# Side-chain swaps in a minibinder against an Mrr domain protein

The target is a bacterial type IV restriction endonuclease Mrr domain-containing protein.

Target sequence: MKNNESKPFRDLASFGKRMEYKIIAEMLLEDLDIYLPLVDDDAIDAVVKKPDGSFVEVQIKARSEGVQFGTAALFAAISHRPRKNYWFIFYSESMEKKWTLSSKEFIKESSQNKKPAKNEGKRTIWFNGKNTKTKKEHVKPQFEKYLTTSFDRIKNENPDT

Starting binder sequence: NPKLRTAERVLEALQGLLARVQRAYAAVTAAGSPEGIVGTLRNHIKDIKETIADLREKIRRLQ

Backbone model:
Amino acid sequence: MKNNESKPFRDLASFGKRMEYKIIAEMLLEDLDIYLPLVDDDAIDAVVKKPDGSFVEVQIKARSEGVQFGTAALFAAISHRPRKNYWFIFYSESMEKKWTLSSKEFIKESSQNKKPAKNEGKRTIWFNGKNTKTKKEHVKPQFEKYLTTSFDRIKNENPDT
Amino acid sequence: NPKLRTAERVLEALQGLLARVQRAYAAVTAAGSPEGIVGTLRNHIKDIKETIADLREKIRRLQ
Repeated sequence: MKNNESKPFRDLASFGKRMEYKIIAEMLLEDLDIYLPLVDDDAIDAVVKKPDGSFVEVQIKARSEGVQFGTAALFAAISHRPRKNYWFIFYSESMEKKWTLSSKEFIKESSQNKKPAKNEGKRTIWFNGKNTKTKKEHVKPQFEKYLTTSFDRIKNENPDT
Repeated sequence: NPKLRTAERVLEALQGLLARVQRAYAAVTAAGSPEGIVGTLRNHIKDIKETIADLREKIRRLQ
């Protein structure tokens, strides 16, 4: 039985924001210099000031546990145009895995919807495969190079190269 | 248990973040700042508190 009083504290609609804060906390643990937007911006969740004084923008996408089998790291309907100084972090809660991609890498690796409809031009990236016999999900080999356990790419790499 | 230790470190970072955002909220409120700014910080505080609650429950399950 559901009631409204238990739902606001653990509202599923806020899951994405809760996971964004979890990832931001992990970034702080790695001594990244973080700036948070005061105005809601769909494209930017955080800005990182690098040691050389330059800035990079970061968008965090998270997918909850408890999603349909085979979709643990499916990230769909993303609006994105090429941006300099920009990183995505994709997080799968059930797989406990992160992928870090620059704007250029995301455009290269994602599929773009070409159909004239409400989702025209939006991009999808699907990091996991599935084995229906074992009921297990795995990282697709072509995306293993984007797996990260740290934020060293954001700290040290130029996202535009 | 490395997962438990990692979760505990993340919890500590979230608590520090919450304290920083709460201080910013108090300062902008005392300054009579527009509701758009005050409301945004209030929502951040709510979401960080919920994130902390989720993580505390996860830590409990890992023990």

All structures here are computed, and each change in binding reflects how a prediction model rates the variant's interface, with nothing measured.

## Round 1: V10N

Val10, on the binder's first helix, rests against target Glu26 and Leu29. Swapping it for asparagine is predicted to weaken binding, so the starting design remains the baseline. The variant cannot be placed reliably on the target. A polar amide probably makes a poorer neighbor for Leu29 than valine's methyl groups do.

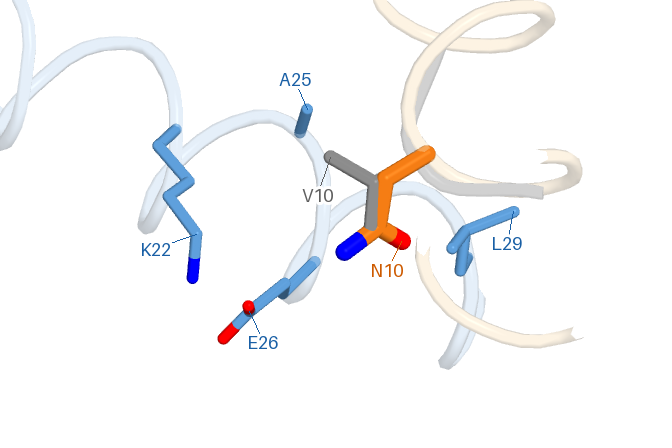
V10N laid onto the baseline pose, with the old side chain gray, the new one orange, and target Lys22, Ala25, Glu26 and Leu29 blue. The close-ups each come from a single predicted structure, whose polar contacts are dashed; the text counts only contacts that most of the models share.

## Round 2: T51W

On the binder's second helix, Thr51 hydrogen-bonds to the backbone of target Arg18 and touches Arg18, Tyr21 and Lys22. Tryptophan here is predicted to destabilize the complex and is dropped. No trustworthy arrangement emerges, perhaps because the swap removes the hydroxyl and forces a large ring into a snug site.

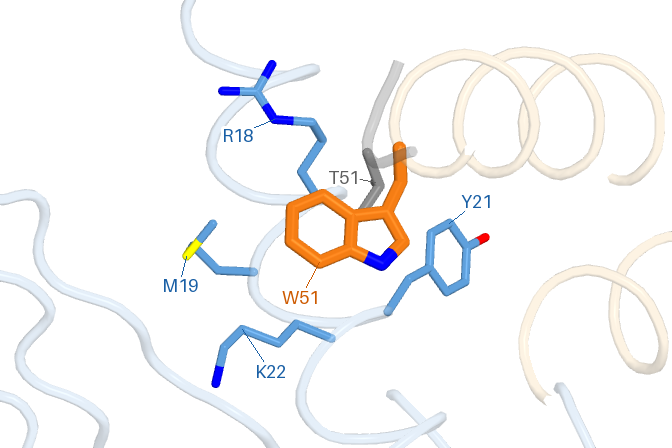
T51W beside target Arg18, Met19, Tyr21 and Lys22.

## Round 3: T6K

Binder Thr6, in the first helix, has no consistent partner on the target. Lysine is predicted to strengthen binding, and this variant becomes the baseline. Lys6 forms a salt bridge with target Glu26, while binder His44 gains a hydrogen bond to the backbone of target Pro37. The longer side chain likely reaches surface that threonine cannot.

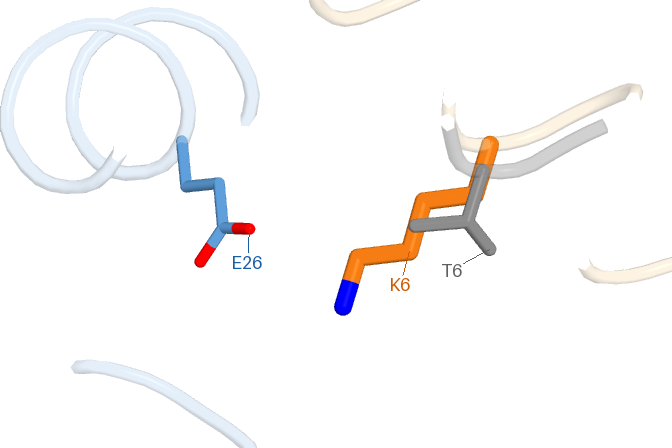
T6K with target Glu26.

## Round 4: A13I

Ala13 of the binder's first helix faces target Ala25 and Leu29. The swap to isoleucine is predicted to boost binding and is kept. Ile13 adds target Leu28 to those contacts, suggesting that alanine leaves space unfilled along this target helix. Meanwhile, binder Lys6 loses its salt bridge and sits near the similarly charged target Lys98.

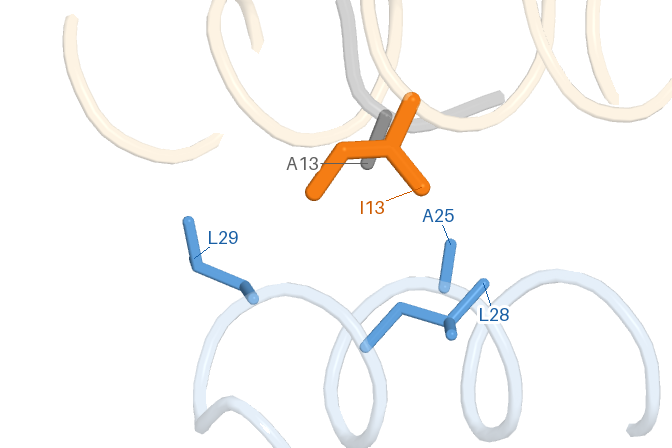
A13I against target Ala25, Leu28 and Leu29.

## Round 5: D47W, E50M and K58E

These swaps run along the binder's second helix, where Asp47 touches target Lys17 and Tyr21, Glu50 meets target Arg10 and Arg18, and Lys58 grazes target Glu96. Together they are predicted to stabilize the complex, and all enter the baseline.

Trp47 keeps the same partners, presumably covering them better with its broad ring. Met50 lies against target Asp11, Ser14 and Arg18. Glu58 forms a salt bridge with target Lys22, which binder Leu55 now also touches. No single swap can be given the credit.

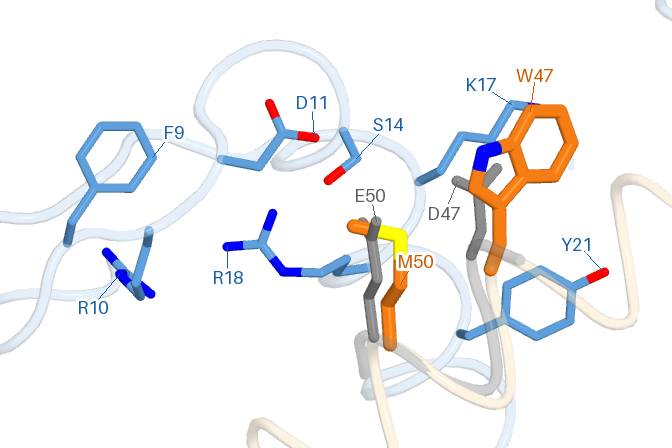
E50M and D47W near target Arg10, Asp11, Ser14, Lys17, Arg18 and Tyr21.

## Round 6: I48A and M50Y

Binder Ile48 leans on target Tyr21, and binder Met50 spans target Asp11, Ser14 and Arg18. Changing them to alanine and tyrosine is predicted to diminish binding sharply, so the baseline stands. Ala48 still meets Tyr21, while Tyr50 retains only Arg18. Thinner packing at position 48, an awkward ring at position 50, or both could be responsible.

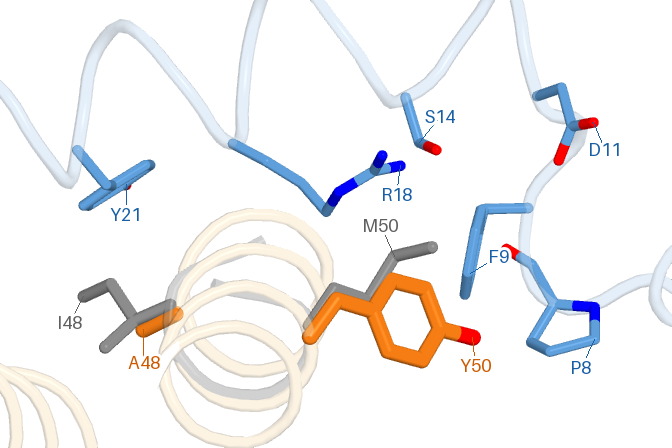
M50Y and I48A near target Asp11, Ser14, Arg18 and Tyr21.

## Round 7: W47Q

Binder Trp47 covers target Lys17 and Tyr21. With glutamine in its place, binding is predicted to weaken greatly, and tryptophan stays. Gln47 reaches the same residues, but binder Met50 and Leu55 lose touch with target Asp11 and Lys22, respectively. A small amide probably cannot match the surface that an indole offers a tyrosine ring and a lysine's carbon chain.

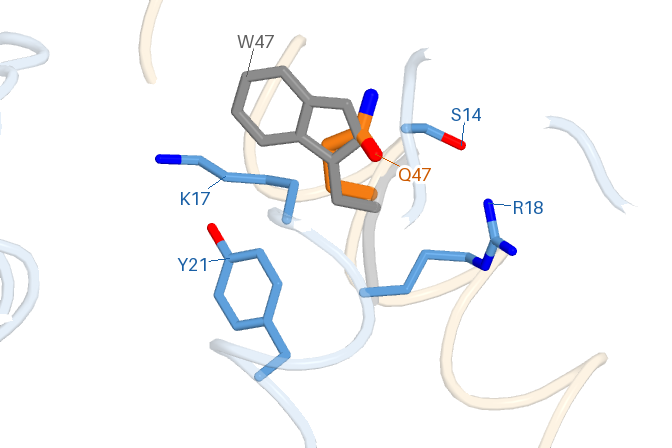
W47Q with target Ser14, Lys17, Arg18 and Tyr21.

## Round 8: L14Y

Leu14, on the binder's first helix, nestles against target Tyr21 and Ala25. Tyrosine is predicted to destabilize the complex severely and is not kept. The model finds no dependable placement for the variant. The space between the helices likely fits leucine but not a longer, rigid ring with a polar tip.

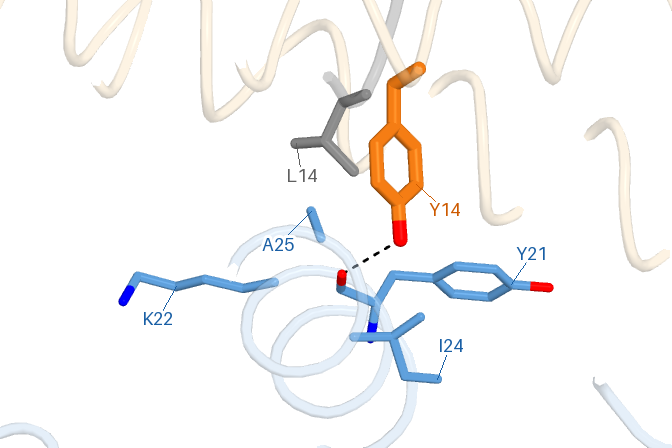
L14Y beside target Tyr21, Lys22, Ile24 and Ala25.

## Round 9: R9L, M50R and T51K

Binder Arg9 contacts target Leu29, while binder Met50 and Thr51 lie around target Arg18, with Thr51 bonded to its backbone. The combined swaps are predicted to diminish binding steeply, leaving the baseline unchanged.

The variant's position is too uncertain to assign contacts. New positive charges near target Arg18 and Lys22 may be repelled, and the threonine hydroxyl is gone, but these effects cannot be separated from that of R9L.

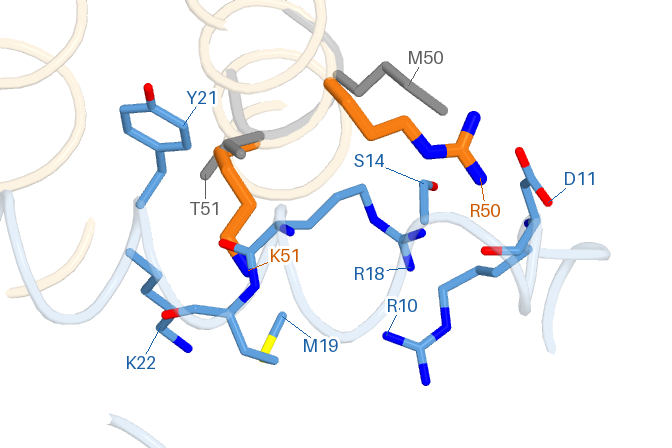
T51K and M50R laid onto the baseline pose near target Asp11, Ser14, Arg18, Tyr21 and Lys22.

## Round 10: V28H

Val28 sits in the binder's first helix without any lasting target contact. Histidine is predicted to strengthen binding and is carried forward. His28 has no steady partner either, and binder Leu41 and Met50 let go of target Leu38 and Asp11, respectively. The contacts do not explain this gain.

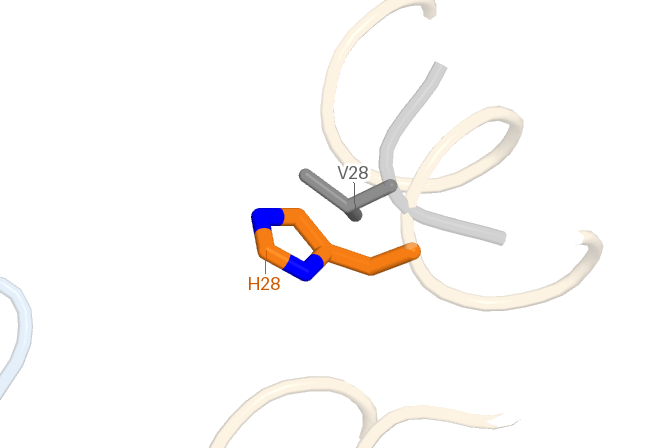
V28H, with no target residue close enough to draw.

## Round 11: I13M

Binder Ile13 lies across target Ala25, Leu28 and Leu29. A swap to methionine is predicted to stabilize the complex, giving a new baseline. Met13 keeps those partners. Binder Leu17 shifts from target Tyr21 to Leu28, and binder Ile37 and Leu41 pick up target Leu38. A flexible, unbranched side chain may let the surrounding interface settle more closely.

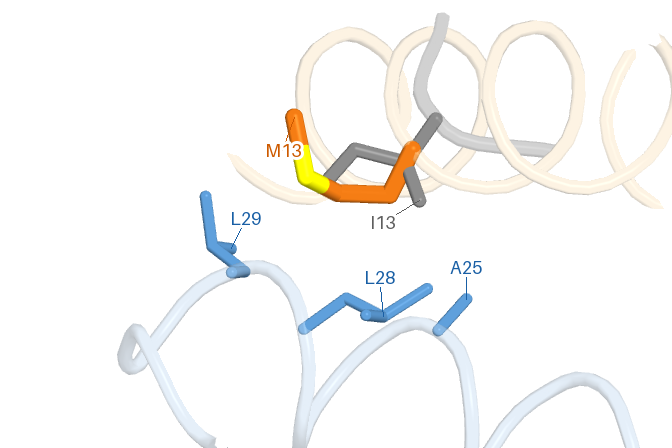
I13M against target Ala25, Leu28 and Leu29.

## Round 12: M13E

Glutamate replaces binder Met13 over the same target residues, Ala25, Leu28 and Leu29. Predicted binding is essentially unchanged, so methionine stays. Glu13 preserves these contacts, while binder Thr40 gains target Val39 and binder Ile37 loses target Leu38. Glutamate's carbon stem may do the packing with its charge left in solvent, which suggests that reach matters more here than a nonpolar tip.

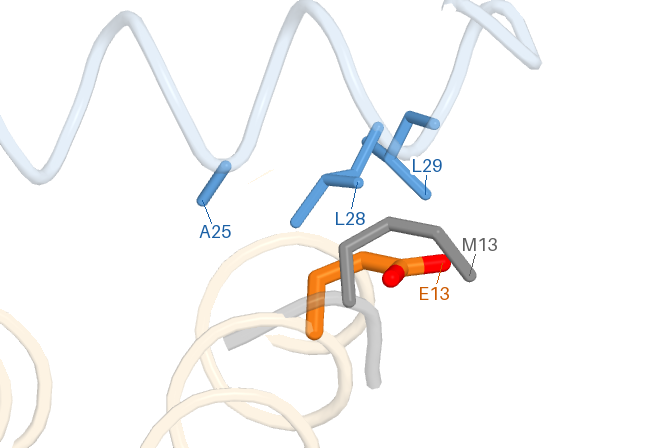
M13E facing target Ala25, Leu28 and Leu29.

## Round 13: D54E

Asp54, on the binder's second helix, forms a salt bridge with target Arg18. Lengthening it to glutamate is predicted to leave binding about level, and the baseline holds. Glu54 pairs with both target Arg10 and Arg18, while binder Leu55 loses target Lys22. An extra salt bridge may add little when it ties down flexible side chains.

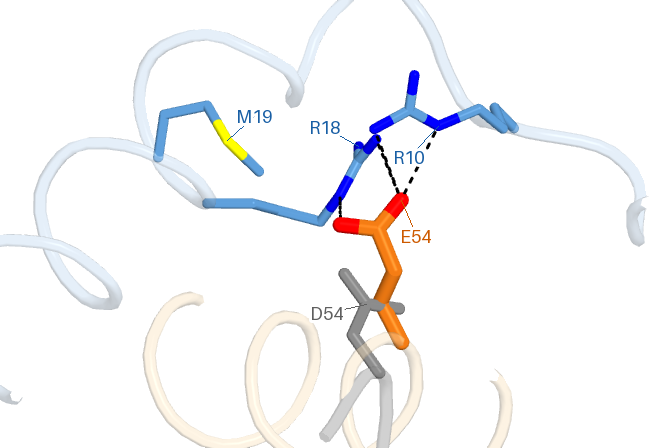
D54E with target Arg10, Arg18 and Met19.

## Round 14: M50L

In the current baseline, binder Met50 touches only target Arg18. Leucine makes no appreciable difference to predicted binding and is not adopted. It meets the same arginine, so either medium-sized nonpolar side chain seems adequate.

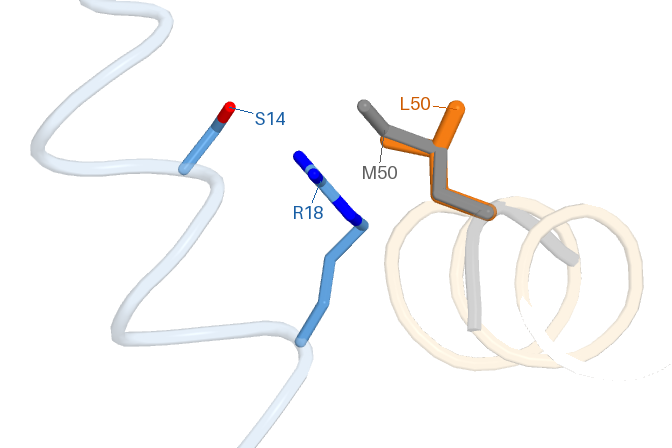
M50L beside target Ser14 and Arg18.

## Round 15: A24Q and I37K

Ala24, on the binder's first helix, makes no regular target contact, while Ile37 on the second touches Leu38 in a target loop. The paired swaps are predicted to boost binding, and both join the baseline.

Gln24 just brushes Leu38, and Lys37 maintains the contact there. Binder Thr40 gains target Val39 but loses its hydrogen bond to the Leu38 backbone. Lysine may suit this loop because target Asp40 is nearby, though no salt bridge appears and neither swap is tested alone.

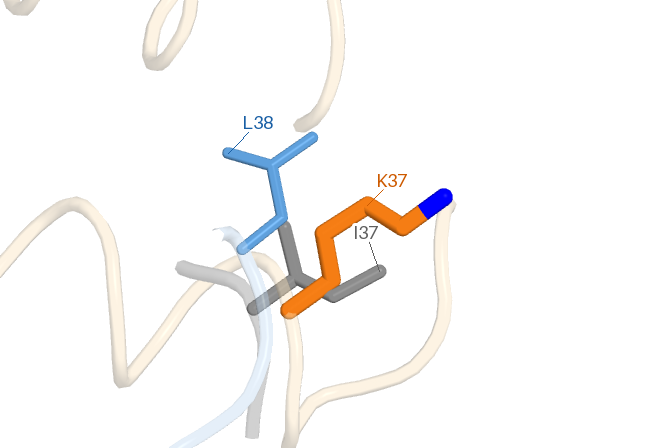
I37K with target Leu38.

## Round 16: R20Y, T40Y and I48F

Binder Arg20 hydrogen-bonds to the backbone of target Ile34, binder Thr40 touches target Leu38 and Val39, and binder Ile48 meets target Tyr21. Making all three aromatic is predicted to weaken binding markedly, so none is kept.

Tyr20 trades the backbone bond for contact with Leu38. Tyr40 adds target Asp40 and a bond to the Val39 backbone, and Phe48 stays on Tyr21. Binder His44, however, loses target Leu36 and its bond to Pro37. The rings may collectively shift the binder along the loop at a cost their new contacts cannot repay.

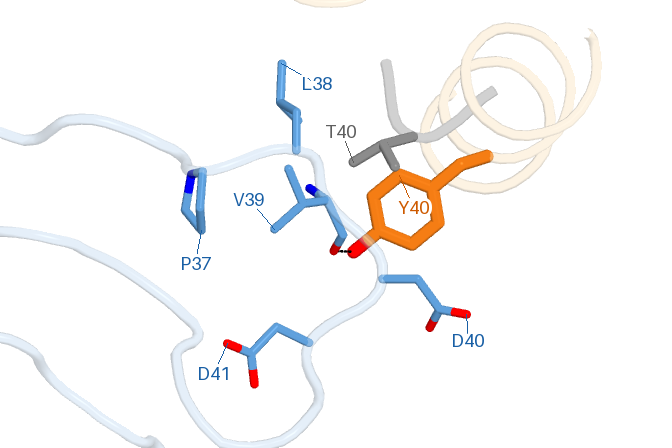
T40Y along target Pro37, Leu38, Val39, Asp40 and Asp41.

## Round 17: H44V

His44, on the binder's second helix, hydrogen-bonds to target Tyr21 and the Pro37 backbone while touching Leu36. Valine is predicted to destabilize the complex substantially, and histidine is retained. No convincing bound structure results, probably because valine can make neither of the bonds that link the target's helix and loop through this position.

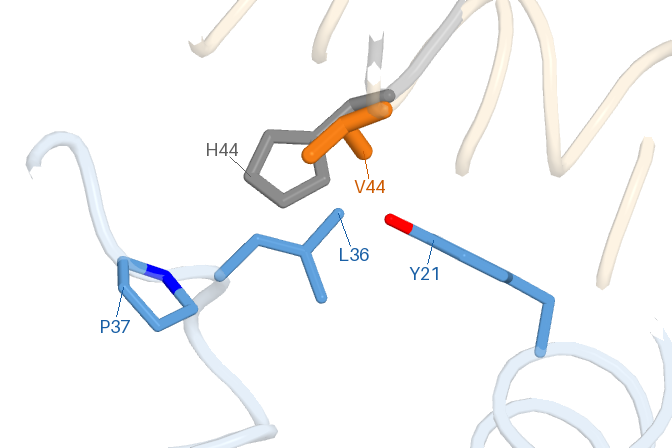
H44V laid onto the baseline pose with target Tyr21, Leu36 and Pro37.

## What this target wants from a binder

The best design is the round 15 variant, which carries T6K, A13M, A24Q, V28H, I37K, D47W, E50M and K58E. It has a confidently modelled interface and is predicted to bind far more strongly than the start.

Final binder sequence: NPKLRKAERVLEMLQGLLARVQRQYAAHTAAGSPEGKVGTLRNHIKWIKMTIADLREEIRRLQ

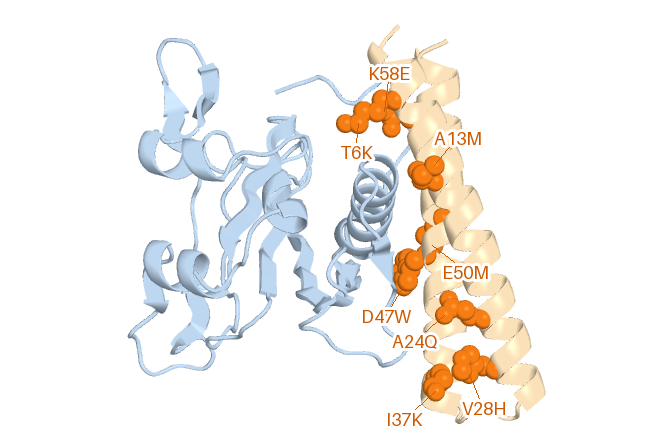
The whole final complex, with the target pale blue, the binder pale orange, and side chains that differ from the start as orange spheres.

On the binder's first helix, the predictions favor aliphatic packing along the target helix from Tyr21 to Leu29: valine at 10, leucine at 14 and a long, unbranched side chain at 13. Lysine at 6 extends this face toward target Glu26.

On the second helix, they favor surrounding target Tyr21 with a hydrogen-bonding His44, a broad Trp47, a nonpolar Ile48 and a small Thr51. Methionine or leucine serves at 50, and acidic residues at 54 and 58 complement target Arg18 and Lys22. The favored design also holds the target Ile34 backbone through binder Arg20 and sets binder Lys37, Thr40 and Leu41 against target Leu38.

The predictions argue against amides at binder positions 10 and 47, large rings at 14 and 51, and giving up the hydrogen bonds at 44. More tentatively, since the evidence comes from combined swaps, they disfavor shrinking Ile48, adding positive charge near target Arg18 and crowding the target's Leu38 loop with aromatic rings.